Student: What is the target, and where does the binder sit?

Tutor: It is a multi-ubiquitin domain-containing protein from Bradyrhizobium, possibly just one domain. The binder, a nanobody, sits against several strands and nearby loops. All structures and outcomes here are computed, not measured.

Student: The target sequence is: MSEAEAENKHLVRIHLDRQTFESPNPTTGAALYELGDVGPHKKLFREVEGNHDDEFIPREDEQVHLKEDDHFYSQKATTIFVNGTPEAWPHRKISYEQAVKLAFPHGPTGGNIRYSVSWTKPDGQEGSLRQGQSVAVVEEMMFDVRNTDKS

The starting nanobody, our first template, is: QVKLEESGGGLVQAGGSLRLSCAASERTSSRPMMAWFRQAPGAEREFVAVIMARSSRTYYADSVKGRFTISRDNAKVTVYLQMNNLKREDTAVYFCAVYPGDITDDDGEIEMYWGQGTQVTVSS

Here is the predicted structure of the unmutated complex.
């Protein structure tokens, strides 16, 4: 007679897309998406203060720990292409390491392993990424990632 | 649902040329983004070329730049791959792919549709 009632003892006030909700804590990403009526083509983020990127919240059953008055917002993911394969990229930038991971999720890594990462935007701008570099993403941006060895 | 039919594969001598075709079914937009991929025996499928929906901008894998040309029939949902100066390393099954409509669809996942593939064999 007591276990079902215990689930709601720890409600936390949060803000999602400028609306206020009460949520169990901990919760899940899937529950937050449902609570905020976040559409299937949008991705949810938690605002993080300071010089840190905002936290992407996956639409999954993994636990999410809340603080009173946490602020969330949703936004449409950016479609990019990595070696011809479209990706729904949730972040505003993509790093060399992230692009390599998308192209070769099981590929070798380490100090002597080199990948060539080049990119092209729809307006014709072109560039490359070296280890530790990032570039802002735009819709339909194309990444060409190849495994290369030093000679 | 999108159905893709590839054609034009076959046996060719090194240095030769082939032209692949891929026709998409009626369930696509009139100008979808379309691509070619290939898979050699025992290897993972790799990107070859893509033509964008709106701009018709093209992108190629470095291994085929200058030898292969992707193009589209403006009157049909048909994509072509002109393959020149073929090398033994180009031997593979070639797959057409299409990215219909809204790439980030209602469930937030990107949908790609694939053909059955057509064999290209380059003899030395």
């Amino acid at each position: 007679m007591s276990e079902a009632e215990a689930e709601n003892k720890h409600l936390v006030r949060i803000h999602l897309d400028r609306q206020t909700f009460e949520s169990p804590n901990p919760t899940t990403g899937a529950a937050l998406y449902e609570l905020g009526d976040v559409g299937p083509h949008k991705k949810l983020f938690r605002e993080v203060e300071g010089n840190h990127d905002d936290e992407f919240i996956p639409r999954e059953d993994e636990q999410v720990h809340l603080k009173e008055d946490d602020h969330f917002y949703s936004q449409k993911a950016t479609t990019i292409f990595v070696n011809g394969t479209p990706e729904a990229w949730p972040h505003r930038k993509i790093s060399y390491e992230q692009a390599v991971k998308l192209a070769f999720p099981h590929g070798p890594t380490g100090g002597n392993i080199r990948y060539s990462v080049s990119w092209t935007k729809p307006d014709g701008q072109e560039g490359s990424l070296r280890q530790g570099q990032s570039v802002a993403v735009v819709e339909e941006m194309m990444f060409d990632v190849r495994n290369t060895d030093k000679s | 649902q999108v159905k893709l039919e590839e054609s034009g594969g076959g046996l060719v001598q090194a240095g030769g040329s082939l032209r692949l075709s891929c026709a998409a079914s009626e369930r696509t937009s009139s100008r979808p983004m379309m691509a070619w991929f290939r898979q050699a025996p025992g290897a993972e499928r790799e990107f070859v070329a893509v033509i964008m929906a709106r701009s018709s901008r093209t992108y190629y894998a470095d291994s085929v730049k200058g030898r292969f040309t992707i193009s589209r029939d403006n009157a049909k949902v048909t994509v072509y791959l002109q393959m020149n100066n073929l090398k033994r390393e180009d031997t593979a099954v070639y797959f057409c792919a299409v990215y219909p409509g809204d790439i980030t669809d209602d469930d937030g996942e990107i949908e790609m549709y694939w053909g059955q593939g057509t064999q290209v064999t380059v003899s030395s």

Numbering runs sequentially along each chain, not by an antibody scheme. The first candidate is T104D in CDR3, where threonine grazes the target's K76. How does it fare?

Tutor: It is predicted to be neutral, so the template stays. D104 only brushes the target's H41, forming no salt bridge with K76.

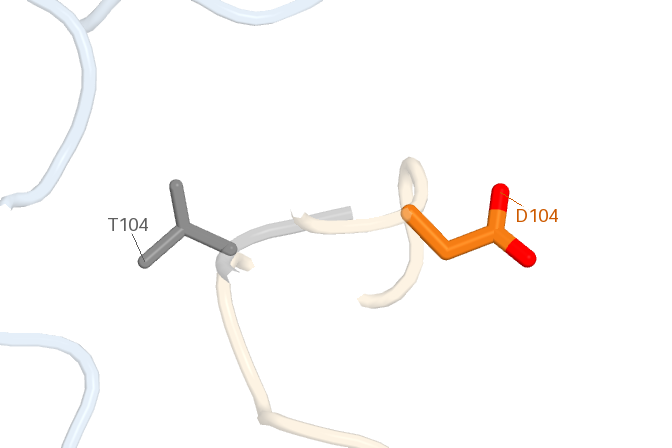
T104D, with the old binder laid onto the new pose and no target residue near enough to draw; close-ups show old side chains gray, new ones orange and target residues blue. The close-ups each come from a single predicted structure, whose polar contacts are dashed; only those that persist from model to model count as bonds in the text.

Student: What about Y59A in CDR2? Tyrosine rests against the target's T120 and M142.

Tutor: The calculation disfavors it and cannot place the binder reliably. Alanine is probably too small to cover that surface.

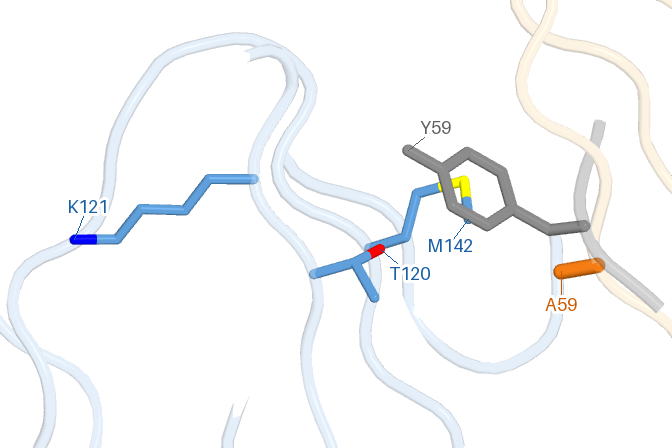
Y59A with target residues T120, K121 and M142.

Student: Next are Y99F and I103D in CDR3. Y99 touches the target's F81 and P86 and hydrogen-bonds to its G84 backbone; I103 touches its T79 and F81.

Tutor: The pair is predicted to be deleterious, leaving the pose uncertain. Losing a hydroxyl or putting charge beside F81 could be costly, but the two effects cannot be separated.

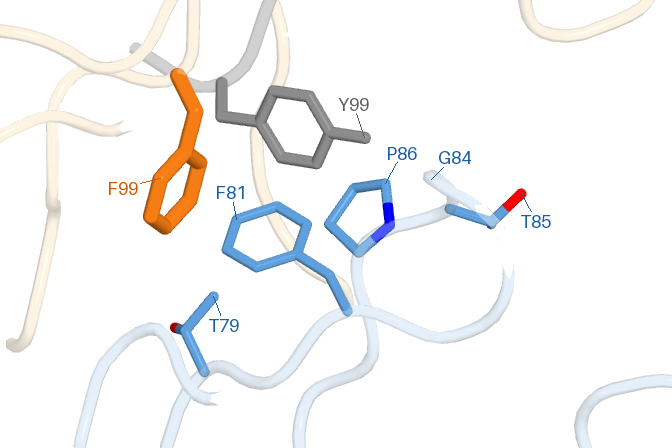
Y99F with target residues T79, F81, G84 and P86.

Student: And R57L in CDR2, where arginine skims the target's P122 and G124?

Tutor: That is predicted to be neutral. Leucine grazes the target's T120. CDR2 gains backbone hydrogen bonds to the target's E140 while contacts elsewhere disappear, perhaps an even trade.

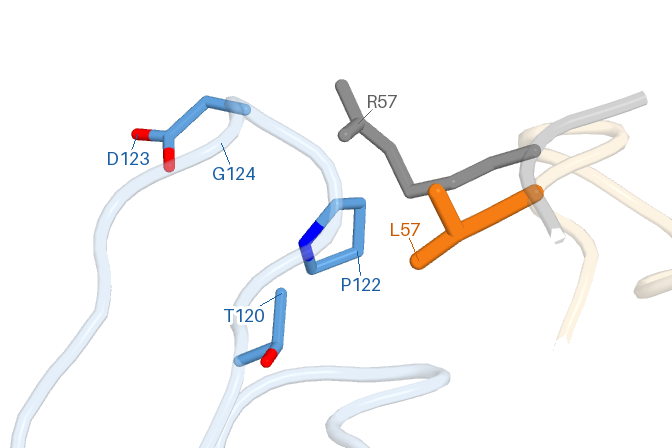
R57L with target residues T120, P122 and G124.

Student: What of Y59I with I110R? Y59 covers the target's T120 and M142, and I110 in CDR3 lies along its P86, E87 and A88.

Tutor: The calculation finds little difference, so neither is kept. I59 retains M142, while R110 just reaches A88. A new salt bridge from the binder's D102 to the target's K76 may offset the losses.

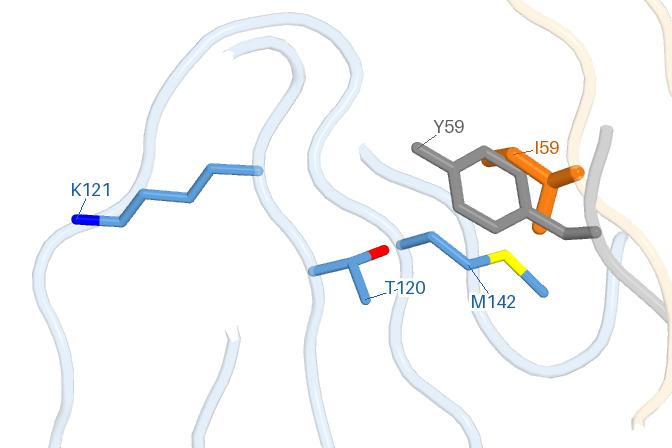
Y59I with target residues T120, K121 and M142.

Student: Now Y59Q, at that same tyrosine, comes with M112F, whose CDR3 methionine touches the target's P86.

Tutor: This candidate is disfavored by the calculation, with no dependable pose. Polar glutamine may cover M142 poorly, though neither change is tested alone.

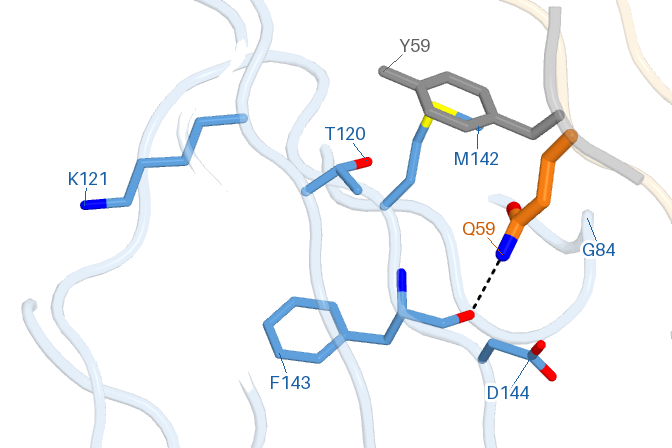
Y59Q with target residues including T120, M142 and D144.

Student: How about M33S in CDR1? Methionine leans on the target's F81.

Tutor: It is predicted to be beneficial and becomes the template. Serine still touches F81, and the backbones of binder residues A53 and S55 hydrogen-bond to the target's E140, although I103 leaves F81. The smaller side chain may let CDR2 settle closer.

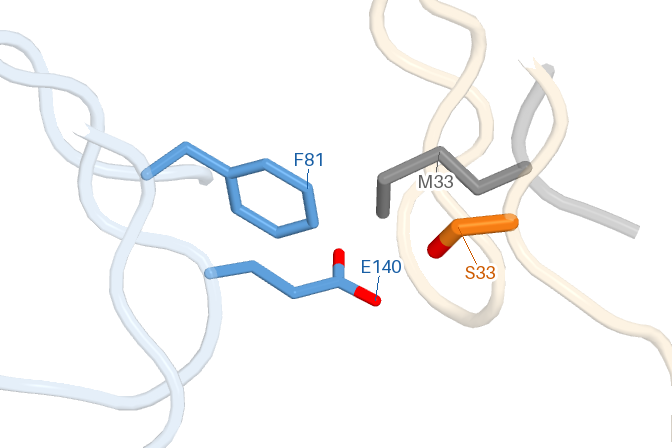
M33S with target residues F81 and E140.

Student: What about D105R and D107G? Neither CDR3 aspartate has a steady target contact.

Tutor: Together they are predicted to be neutral and are dropped. R105 brushes the target's P40 and H41, and G107 makes a backbone hydrogen bond with P40. These peripheral contacts apparently add little.

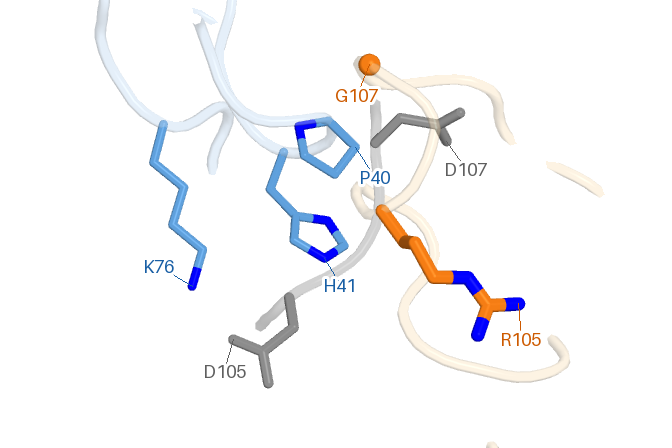
D105R and D107G with target residues P40, H41 and K76.

Student: Next, Y99F is paired with M112F. In this template Y99 only grazes the target's T79, and M112 touches its P86.

Tutor: The calculation favors the pair, and both carry forward. F99 meets T79 and P86, while F112 also meets P86; aromatic rings often stack well against proline. The binder's R57 gains hydrogen bonds to the target's T120 and E140 backbone. Both changes appeared in disfavored candidates, so context seems to matter: Y99 had already lost its hydrogen bond here.

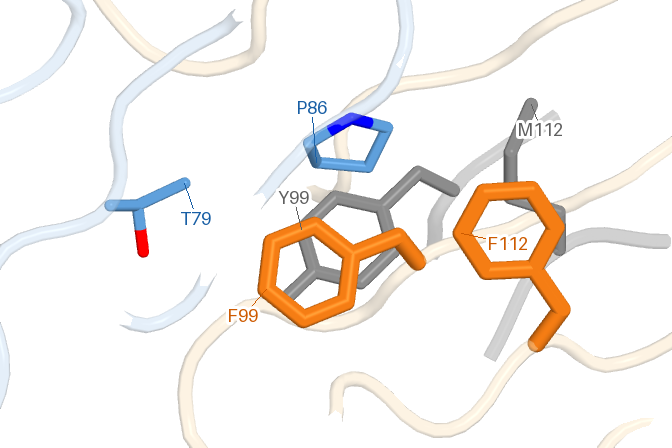
Y99F and M112F with target residues T79 and P86.

Student: And V50W with I110Y? V50 in CDR2 touches the target's F81 and G84, and I110 its P86 through A88.

Tutor: They are predicted to be strongly deleterious, and no reliable pose emerges. Either large ring might crowd a surface that a smaller side chain already reaches.

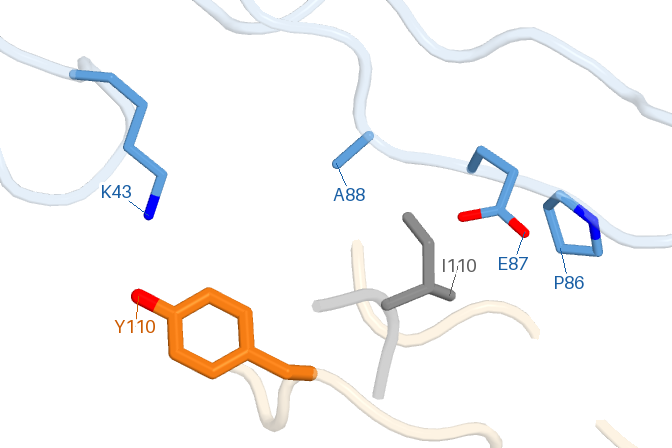
I110Y, laid onto the earlier design's pose, with target residues K43, P86, E87 and A88.

Student: What about M52A with I103D? M52 in CDR2 contacts the target's F81, E140 and M142; I103 now just skims its H41.

Tutor: This candidate is predicted to be beneficial and takes over as template. Alanine keeps F81 and E140, and the binder's R57 moves against M142, possibly using the freed space. D103 has no steady contact, so its charge may now be tolerated in solvent. Neither change can take sole credit.

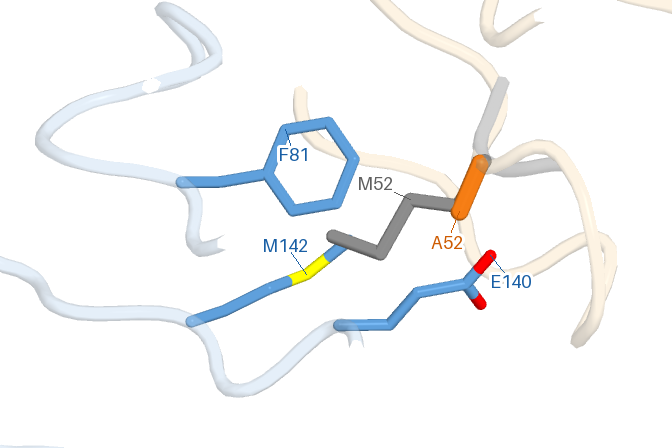
M52A with target residues F81, E140 and M142.

Student: Then come A53G and D106Y. The A53 backbone hydrogen-bonds to the target's E140, and D106 in CDR3 grazes its H41.

Tutor: The calculation favors them, and both join the template. G53 keeps the bond, Y106 still only grazes H41, and the binder's F99 gains the target's E87 and A88. Glycine might relax the loop, but the changed residues' own contacts do not explain the gain.

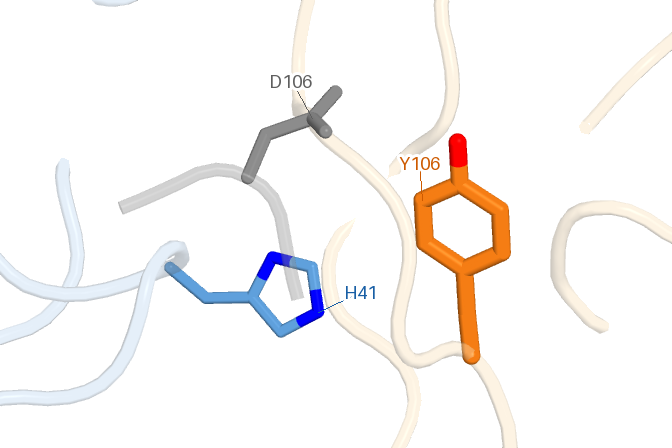
D106Y with target residue H41, the old binder laid onto the new pose.

Student: What about Y59L with F112M? Y59 now spans the target's N83, G84 and M142 and hydrogen-bonds to its D144. F112 covers its T85 and P86.

Tutor: They are strongly disfavored by the calculation. Leucine loses G84 and the hydrogen bond, methionine loses T85, and the binder's D62 sits near the like-charged D144. Both rings may supply reach that their replacements lack.

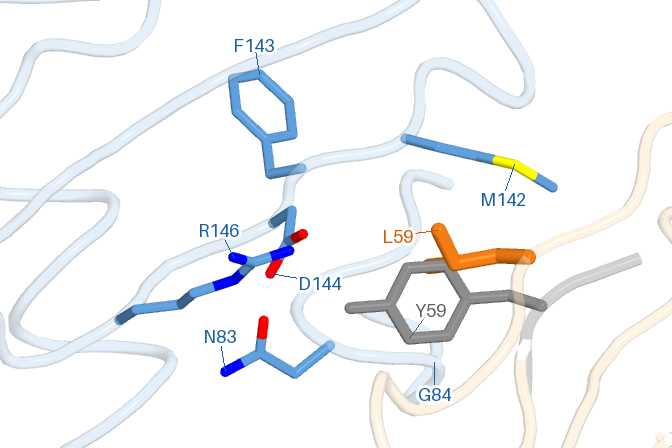
Y59L with target residues including N83, G84, M142 and D144.

Student: And P32Y with D107G? P32 in CDR1 has no steady contact, and D107 brushes the target's P40.

Tutor: The pair is predicted to be deleterious. Neither new residue holds a contact, and the binder's F112 loses the target's T85. D107G appeared in a neutral pair, so losing proline's rigidity is a suspect, though the contacts say little.

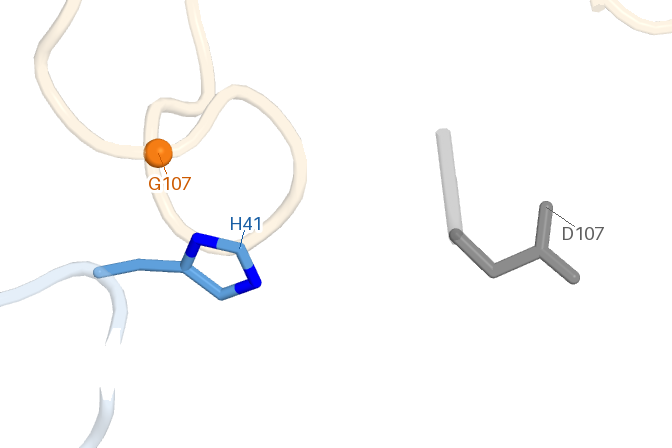
D107G with target residue H41, the old binder laid onto the new pose.

Student: How do G53D and Y59T fare? The G53 backbone bonds to the target's E140, and Y59 still reaches its N83, G84, M142 and D144.

Tutor: The calculation heavily disfavors them, and the pose becomes uncertain. Aspartate could repel E140, while threonine is probably too short to replace tyrosine.

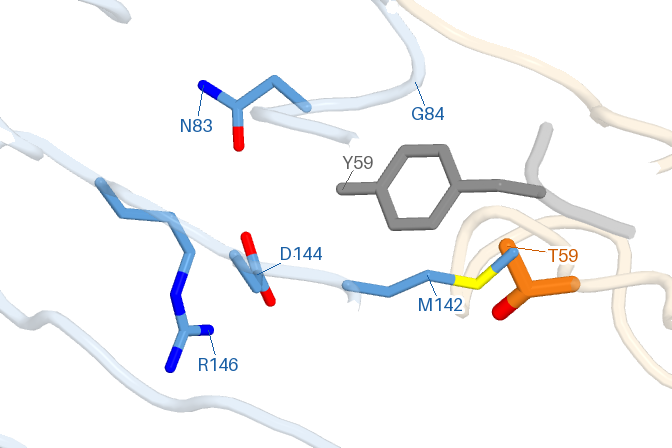
Y59T with target residues including N83, G84, M142 and D144.

Student: What of S33F with R54Y? S33 touches the target's F81. R54 in CDR2 lies against its E139 and E140, with a salt bridge to the first and a backbone hydrogen bond to the second.

Tutor: This is predicted to be strongly deleterious, without a trustworthy pose. Phenylalanine restores bulk where shrinking helped, and tyrosine cannot form the salt bridge; either could be responsible.

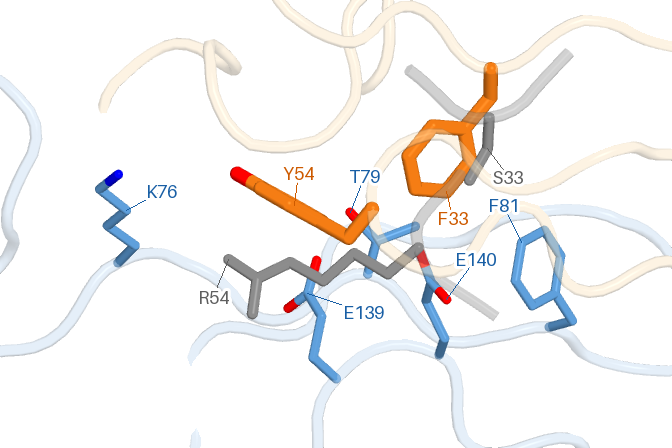
S33F and R54Y with target residues including F81, E139 and E140.

Student: And V50Q with R57G? V50 touches the target's F81 and G84. R57 lies against its P122 and M142 and hydrogen-bonds to its T120 and E140 backbone.

Tutor: The calculation strongly disfavors them, and the pose shifts. Q50 keeps F81 and hydrogen-bonds to the G84 backbone, but G57 merely grazes P122. R57 was replaceable earlier, yet its newer contacts may have made it an anchor.

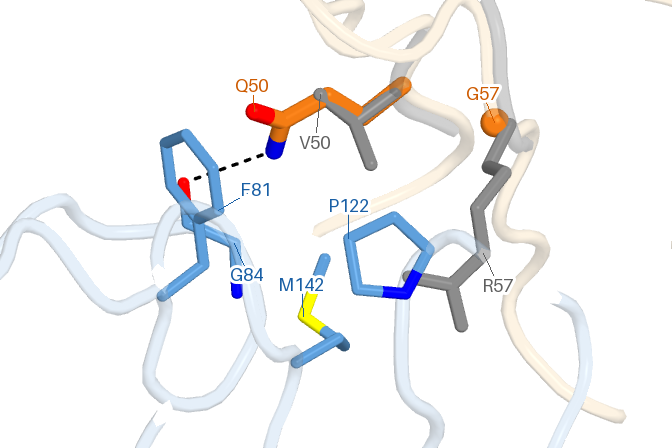
V50Q and R57G with target residues F81, G84, P122 and M142, the old binder laid onto the new pose.

Student: Which design comes out best overall?

Tutor: The template carrying M33S, M52A, A53G, Y99F, I103D, D106Y and M112F. It is predicted to be far better than the start, with a confidently modelled interface: QVKLEESGGGLVQAGGSLRLSCAASERTSSRPSMAWFRQAPGAEREFVAVIAGRSSRTYYADSVKGRFTISRDNAKVTVYLQMNNLKREDTAVYFCAVFPGDDTDYDGEIEFYWGQGTQVTVSS

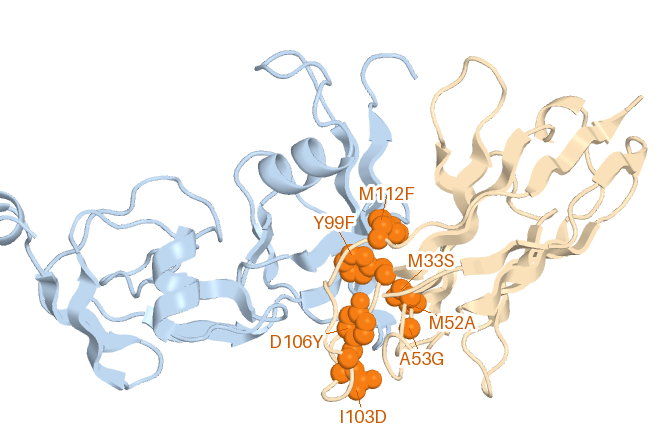
The final complex, with the target pale blue, the binder pale orange and side chains that differ from the start as orange spheres.

Student: So what does this target want from a binder?

Tutor: The predictions favor compact side chains at binder positions 33, 50 and 52 around the target's F81, and phenylalanines at 99 and 112 around its P86. In CDR2, they favor a backbone at 53 to 55 that hydrogen-bonds to the target's E140, with R54 pairing with its E139 and R57 reaching its T120 and M142. Tyrosine suits binder position 59, covering the target's M142 and bonding to its D144, though isoleucine was tolerated in one early pair.

They disfavor alanine at 59 and candidates that add bulk near F81, put acid beside E140 or strip away the CDR2 arginines. Most of those changes came in pairs, so the individual preferences remain inferences.